# Side-chain swaps in a minibinder against phaiodactylipin

The target is the phospholipase A2 phaiodactylipin from Anuroctonus phaiodactylus.

Target sequence: MVKRVSKEEMDALERSCSQPFEEERFLIVSGTKWCGNNNIAANYSDLGFLEADKCCRDHDHCDHIASGETKYGLENKGLFTILNCDCDEAFDHCLKEISNNVTTDIRQKGGAENVWRFYFQWYNANCYRLYCKDEKSARDEACTNQYAVVKKNFTVQ

Starting binder sequence: SRERLEEIAEKLAKRMVKNKKHAGKMGSMSELVSAFQKYLLDQAPVIKKEYGVSAEELVRVLSSMFQ

Predicted starting complex, target first:
């Protein structure tokens, strides 16, 4: 016994129900393991063939303040997680290194450009910067009194 | 065309960011992609009415950006 419902009936039911596609299955893209569906990478060293994937991986591991979380004296009342501005700047630089390199394969450049457009042009979220009240670097191990300030992120026309 | 679909997707992504009702857990590039895909599918009737395109077309454009 294989199925009680035909393939055509199953396809029609899926259409008539207006069910959204499964996020994991639809977002599995061949070139990246970190830029789309997080379920693809098996471990930190597992990268897709697009060079931009390394940029997404590093960005995925950035310090962040989740929606509703209070961290560094800042309550994120927004609807989206905000990332450290240094990480967003590193992300921009990483992607630009790929797309601006004249020897890089055109598919690699296109991939980096598309990731950049989605994040910085379409999404363009705010970020935060850390400061130390004691005039030390906010990332200095001696800083015991950090605070975060929300900053407007990069904007592209 | 792909160019038109990308323009629509950009407008909807900016709408998602501004619309606090569609908050999700987002922190990284991959979480944002997943959230936007879900947003597009949840808004399918509105998108069809407003732009005359299916949410599936927009999700395919999103998926193709990372190939």
């Amino acid at each position: 016994m294989v199925k009680r419902v035909s393939k055509e009936e199953m396809d029609a039911l899926e259409r008539s129900c207006s069910q959204p596609f499964e996020e994991e299955r639809f977002l599995i893209v061949s070139g990246t393991k970190w830029c789309g569906n997080n379920n693809i990478a098996a471990n930190y060293s597992d990268l897709g063939f697009l060079e931009a994937d390394k940029c997404c991986r590093d960005h995925d591991h950035c310090d962040h303040i989740a929606s509703g979380e209070t961290k560094y004296g800042l309550e994120n009342k927004g609807l989206f997680t905000i990332l450290n501005c240094d990480c967003d700047e590193a992300f921009d630089h990483c992607l630009k290194e790929i797309s601006n390199n004249v020897t890089t394969d055109i598919r690699q450049k296109g991939g980096a450009e598309n990731v950049w457009r989605f994040y910085f042009q379409w999404y363009n979220a705010n970020c935060y910067r850390l400061y130390c009240k004691d005039e030390k670097s906010a990332r200095d191990e001696a800083c015991t009194n950090q605070y975060a300030v929300v900053k407007k992120n990069f904007t592209v026309q | 065309s792909r160019e038109r679909l990308e323009e629509i997707a950009e407008k909807l992504a900016k709408r998602m960011v501004k619309n606090k009702k569609h908050a999700g857990k987002m922190g990284s590039m991959s979480e944002l992609v997943s959230a936007f895909q879900k947003y597009l599918l949840d808004q399918a009737p509105v998108i069809k009415k407003e732009y005359g395109v299916s949410a599936e077309e927009l999700v395919r454009v999103l998926s193709s950006m990372f190939q």

However plausible, the structures and binding effects described here are computed predictions, not measurements.

(1) H22→V with S28→E is expected to leave affinity about the same as in the starting design, which remains the reference. Both swaps lie in a binder loop, where either side chain at position 22 only grazes target F80. Binder S28 hydrogen-bonds to target D60, whereas glutamate puts a like charge beside it, and binder S30 also loses its bond to that aspartate. The contacts do not explain why this is tolerated.

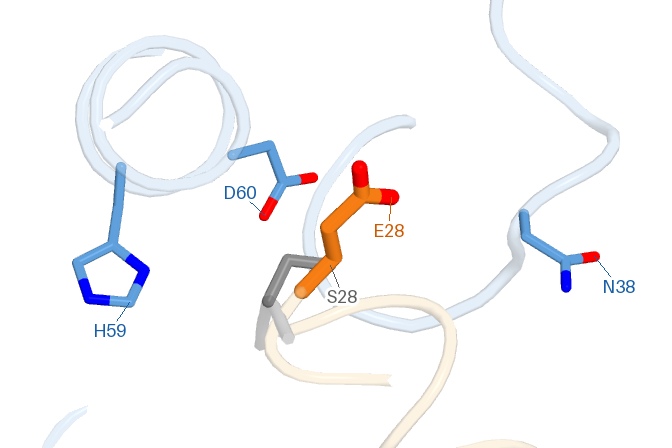
S28→E near target N38, H59 and D60, with the old side chain gray, the new one orange and target residues blue. Here and below, any dashes link polar atoms that lie close in one sampled model; the description keeps to bonds found in a majority of the models.

(2) Pairing S28→Y with L62→R is expected to reduce affinity greatly. In the reference, S28 bonds to target D60 and L62, in helix 3, rests against target F118. The variant cannot be placed reliably on the target. Tyrosine may crowd the loop, or arginine may bring charge into a nonpolar contact, but the two effects cannot be separated.

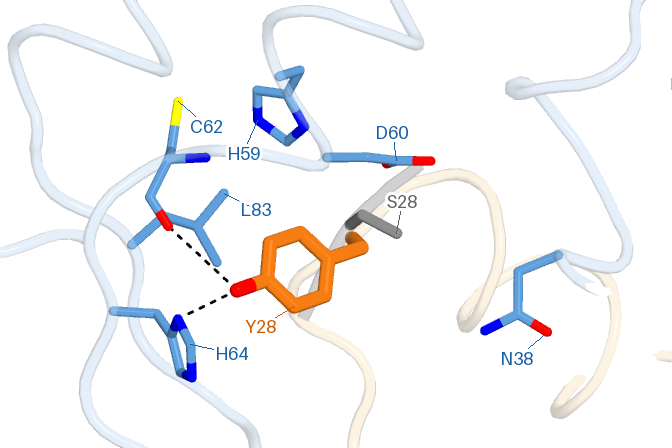
S28→Y with nearby target residues, including H59, D60 and H64.

(3) Two helix 2 swaps, E31→L and F36→I, are together expected to reduce affinity sharply. Binder E31 hardly reaches target N38, while F36 lies against target F118 and W122. No dependable pose emerges for the variant. Replacing a broad ring with a shorter, branched side chain could disturb packing, although the lost glutamate may matter too.

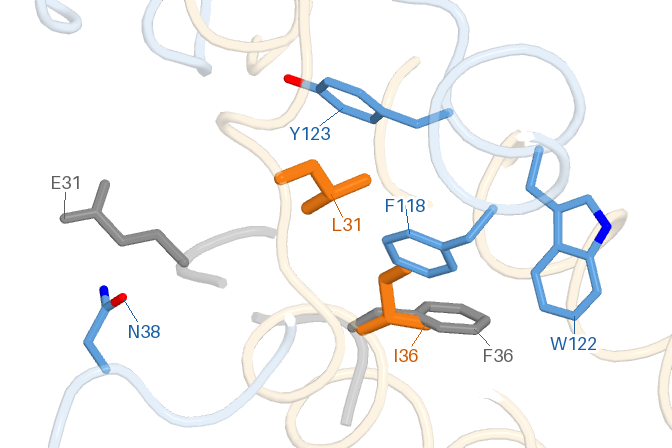
F36→I and E31→L laid onto the reference pose, near target N38, F118, W122 and Y123.

(4) Q37→K in helix 2 and Q67→D at the C-terminus are expected to enhance affinity, and this variant becomes the reference. Position 37 trades packing against target F26 and L27 for hydrogen bonds to target N38 and the G36 backbone. Position 67, formerly just brushing target L50 and R107, now bonds to target N37 and the G31 backbone, and through its own backbone to R107. This target loop appears to suit polar partners, though the comparison credits neither swap alone.

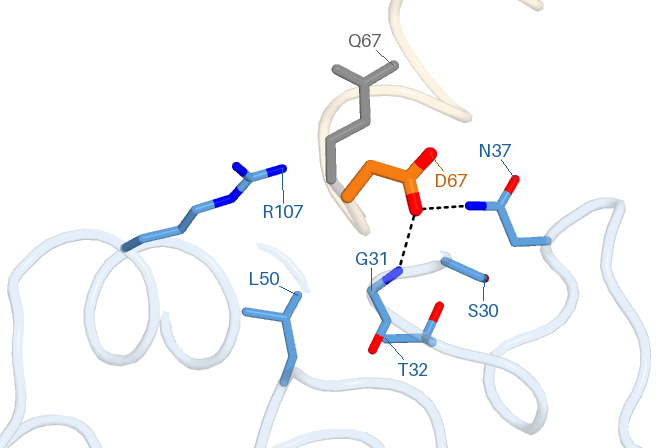
Q67→D among target residues including G31, N37 and R107.

(5) The loop swap G27→H is expected to enhance affinity and is carried forward. Glycine, lacking a side chain, makes only glancing contacts. Histidine packs against target H64 and T81 and hydrogen-bonds to the target D60 backbone. Nearby, binder M29 and S30 gain hydrogen bonds while S28 loses one. A ring able both to pack and to bond plausibly fills space that glycine leaves empty.

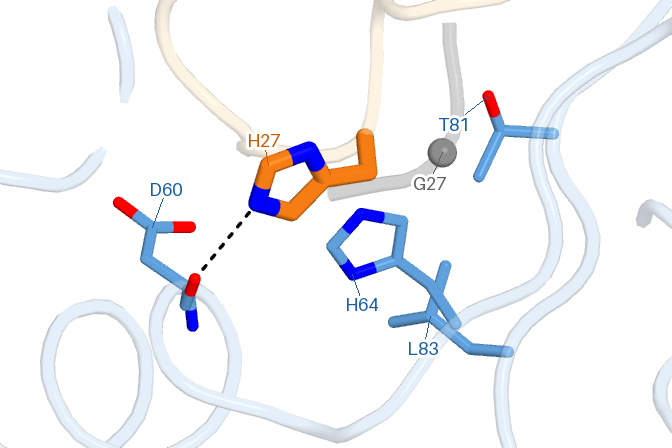
G27→H beside target D60, H64, T81 and L83.

(6) M65→K, in helix 3, is expected to reduce affinity severely. Methionine lies against target N114 and W122, with its backbone bonded to N114, whereas the lysine variant has no trustworthy pose. Both side chains are long and flexible, so the likely difficulty is a charge where the target favors a nonpolar surface.

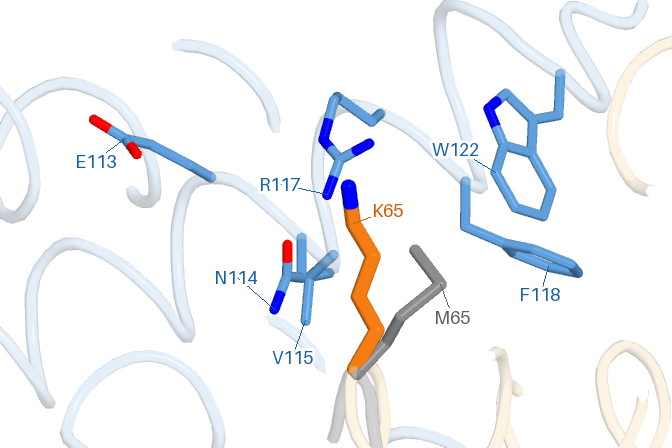
M65→K laid onto the reference pose, near target N114, R117, F118 and W122.

(7) With L62→W, a large reduction in affinity is expected. The helix 3 leucine contacts target F118, and with tryptophan the complex can no longer be modelled with confidence. Since both residues are hydrophobic, the indole is probably too bulky for the space.

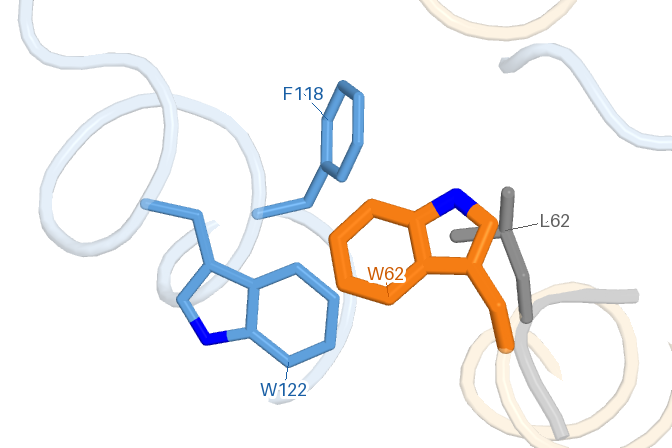
L62→W laid onto the reference pose, beside target F118 and W122.

(8) Combining H27→G with M29→L is expected to reduce affinity. Glycine gives up the packing against target H64 and T81 and the bond to the D60 backbone. At the start of helix 2, leucine keeps methionine's contacts with target C35, F91, F118 and Y119 but lacks its backbone bond to D60. Variant 5 suggests that losing histidine contributes, leaving leucine's own effect uncertain.

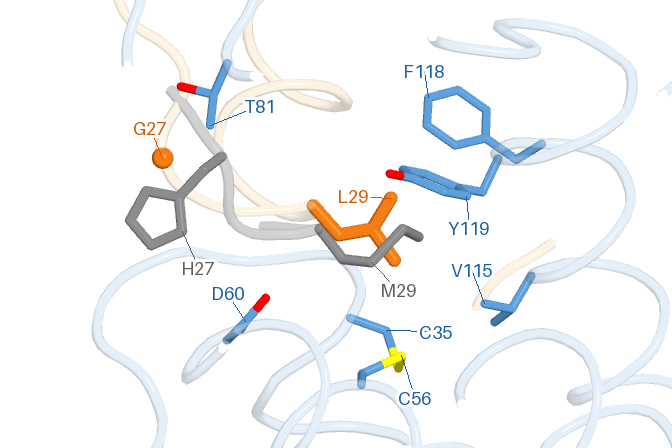
M29→L and H27→G among target residues including C35, D60, T81, F118 and Y119.

(9) A variant carrying V17→M in helix 1 and F36→W in helix 2 is expected to have reduced affinity. Methionine adds target F80 to valine's contact with Y123, and tryptophan retains target F118 and W122, while binder S30 loses its bond to the target G36 backbone. The larger side chains may strain the fit, but either could be responsible.

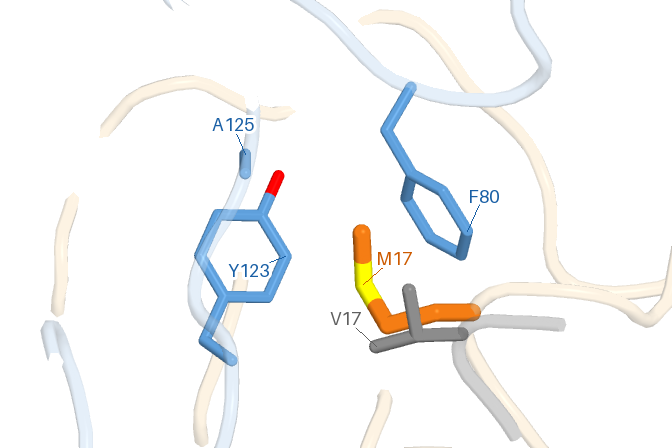
V17→M near target F80, Y123 and A125.

(10) A13→I, in helix 1, is expected to enhance affinity and joins the reference. Alanine reaches target W122, whereas isoleucine spans target F118, W122 and Y123. Binder K14 also gains bonds to the target backbone at Q121 and W122, although binder F36 loses contact with F118. The added hydrocarbon seems to fill this aromatic patch more completely.

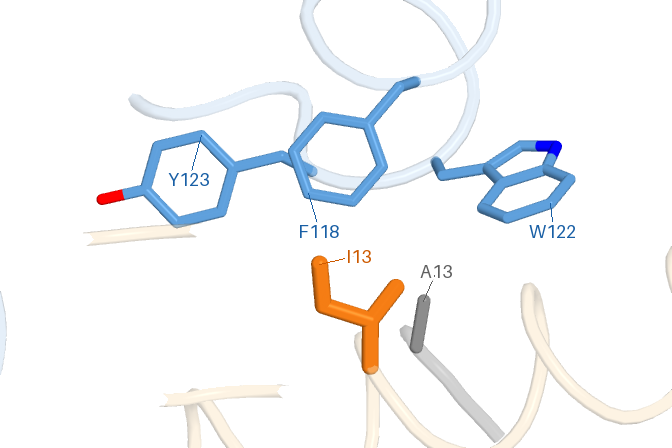
A13→I against target F118, W122 and Y123.

(11) Together, E6→A and I13→W in helix 1 are expected to reduce affinity greatly. Alanine removes the salt bridge to target R117. Tryptophan keeps isoleucine's aromatic partners and bonds to the target W122 backbone, but binder E10 and K14 lose their hydrogen bonds to the target. The missing charge pair, excess bulk at position 13, or both could account for the result.

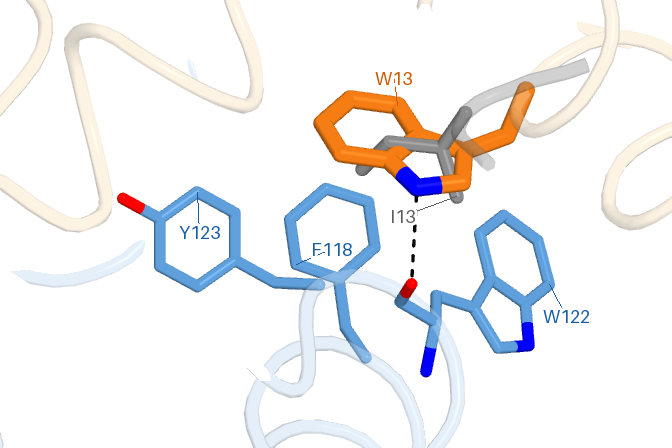
I13→W against target F118, W122 and Y123.

(12) Little change in affinity is expected from S54→E, and the reference stands. Neither residue at this binder loop position makes lasting contact with the target, which presumably explains why the added charge is tolerated.

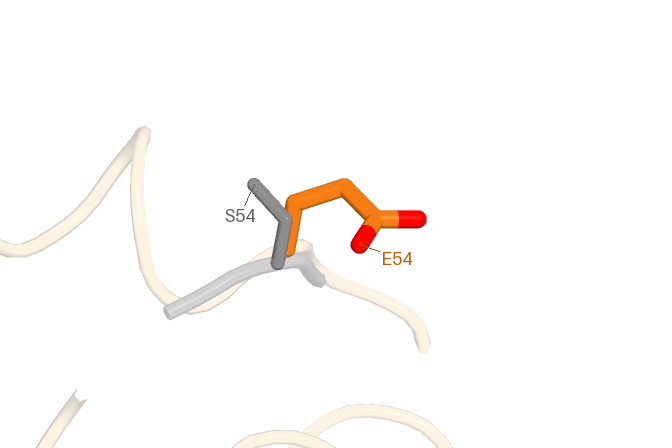
S54→E, with no target residue close enough to be drawn.

(13) The reversion D67→Q is expected to leave affinity essentially unchanged, so D67 stays. Its hydrogen bond to target N37 gives way to a bond between the binder's backbone and that of target G31. The terminus apparently accepts either arrangement, which suggests that K37 contributes more to the gain in variant 4, although the background has since changed.

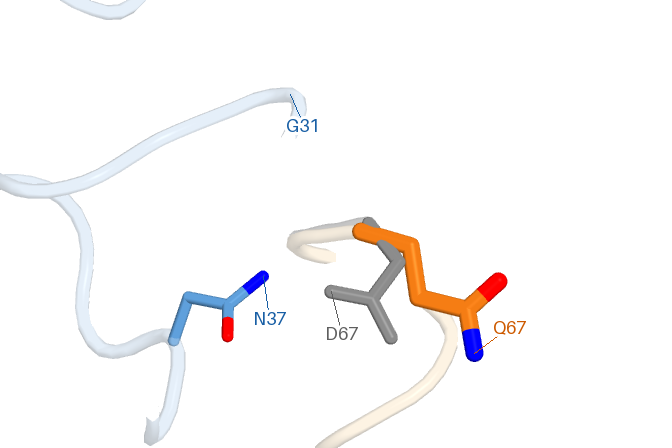
D67→Q near target G31 and N37.

(14) At the end of helix 3, F66→H is expected to reduce affinity drastically. Phenylalanine nestles against target C35, V115 and F118 while its backbone bonds to target T32 and N37. Histidine merely skims target R107 and N114. The pose shifts, breaking the salt bridge from binder E6 to target R117 and bringing binder R2 near that like charge. A smaller, more polar ring seems unable to anchor this hydrophobic site.

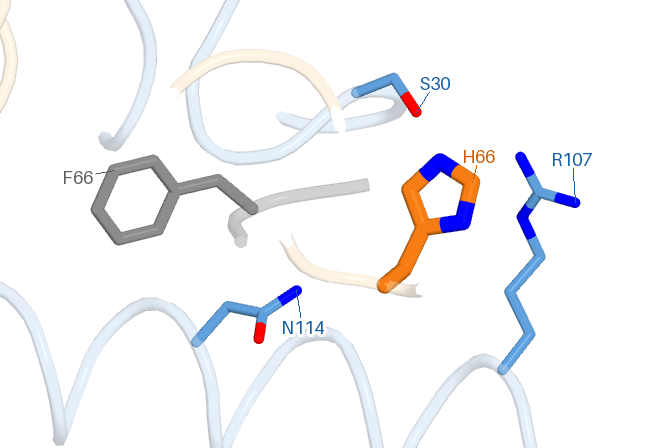
F66→H near target S30, R107 and N114, with the old binder laid onto the new pose.

(15) K25→R is expected to have little effect on affinity and is not retained. Either loop residue leans on target A66 and bonds through its backbone to target T81. The charge is conserved, and neither contact appears to depend on the shape of the side chain's tip.

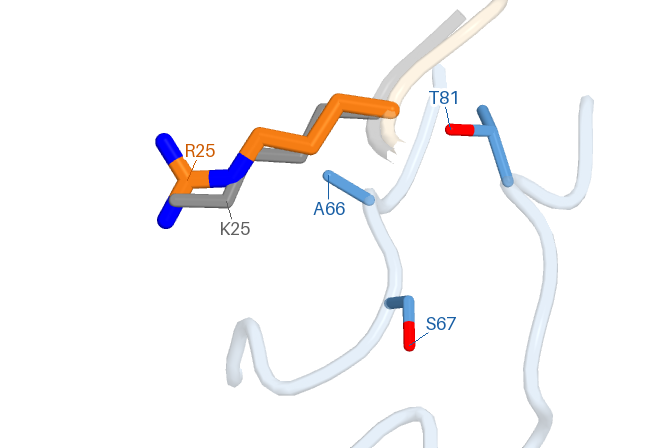
K25→R beside target A66, S67 and T81.

(16) After the helix 1 charge reversal E10→K, affinity is expected to stay about level, and the reference keeps glutamate. Lysine loses the hydrogen bond to target Q121 but still lies against target W122. That bond may be worth little, or new contacts from binder S30 and F36 may offset its loss.

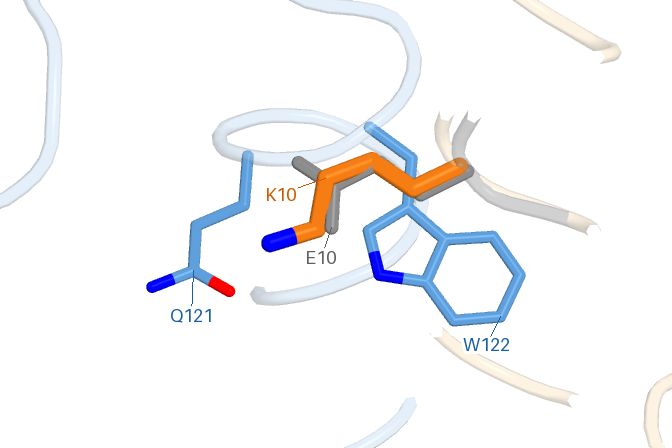
E10→K near target Q121 and W122.

(17) L62→I is expected to roughly preserve affinity, leaving the reference as it is. Packing at this helix 3 position moves from target F118 to W122, and binder F36 regains contact with F118. Set beside variants 2 and 7, this suggests that the site favors a nonpolar side chain of leucine's size, with some freedom in branching.

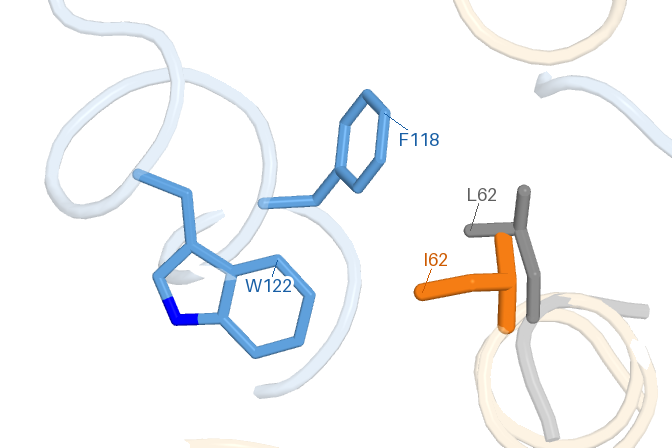
L62→I beside target F118 and W122.

(18) In helix 2, L32→F is expected to reduce affinity steeply. Leucine touches target F118, Y119 and Y123, whereas phenylalanine loses Y119. Binder I13 also parts from target Y123, and binder E10 and K14 lose their bonds to target Q121. The rigid ring may wedge helix 1 away from the target.

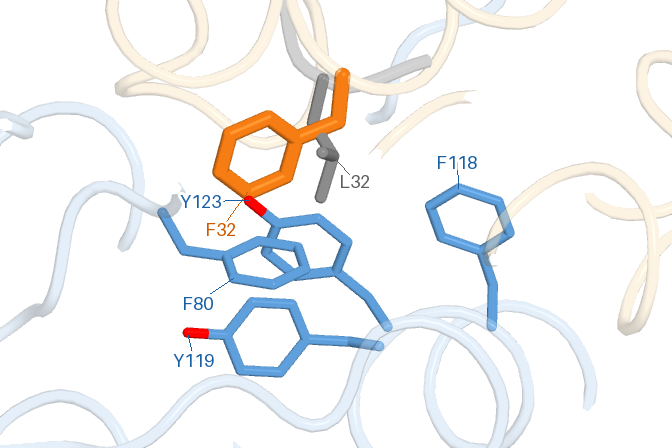
L32→F among target F80, F118, Y119 and Y123.

(19) The loop swap A23→W is expected to reduce affinity. Alanine sits against target L79, while tryptophan lies on target F80 instead. Binder M16 loses its own contact with F80, and binder K14 loses its bonds to the target backbone. The large ring appears to gain its contact at the expense of existing ones.

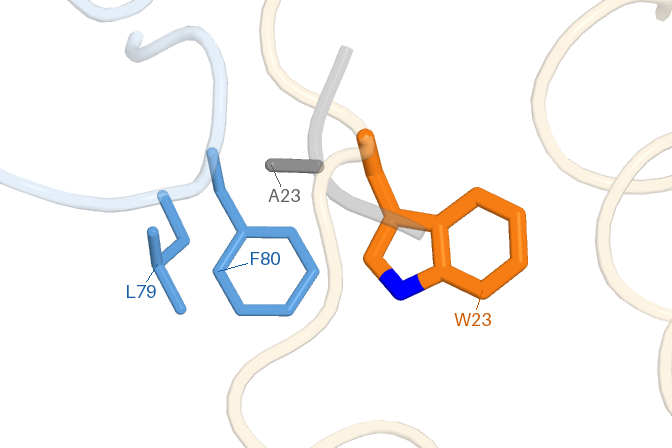
A23→W beside target L79 and F80.

The best design overall is variant 10, which carries A13→I, G27→H, Q37→K and Q67→D. Together these swaps are expected to enhance affinity greatly over the start, and the interface is modelled with confidence.

Final binder sequence: SRERLEEIAEKLIKRMVKNKKHAGKMHSMSELVSAFKKYLLDQAPVIKKEYGVSAEELVRVLSSMFD

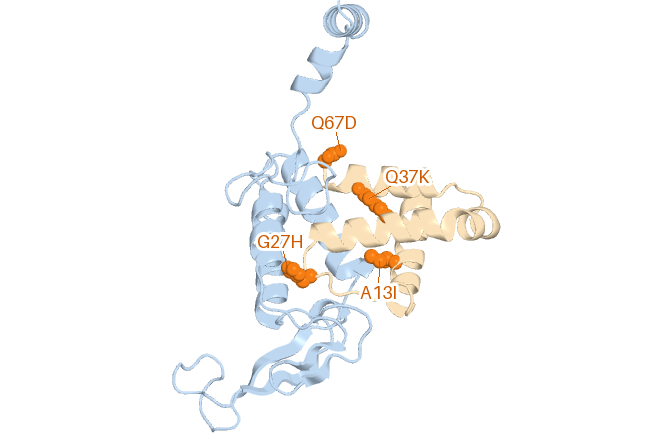
The final complex, with the target pale blue, the binder pale orange and side chains that differ from the start as orange spheres.

The predictions favor a binder that fits nonpolar side chains closely against target F118, Y119, W122 and Y123 and the nearby C35 and V115. Binder I13, M29, L32, L62, M65 and F66 form much of this surface. Isoleucine is preferred to alanine at 13, leucine suits 32, and either leucine or isoleucine serves at 62. Position 65 favors methionine over lysine, and 66 favors phenylalanine over histidine.

Around this core, the predictions favor histidine at binder position 27, beside target H64, and probably lysine at 37, bonded to target N38. The salt bridge from binder E6 to target R117 seems worth keeping, as do binder M29 and F36, although none is tested alone. Binder positions 10, 25, 54 and 67 tolerate the polar or charged alternatives tried. The changes to avoid are added charge or polarity in the hydrophobic contacts, and large rings in place of compact side chains at 23, 32 and 62, and possibly at 13 and 28.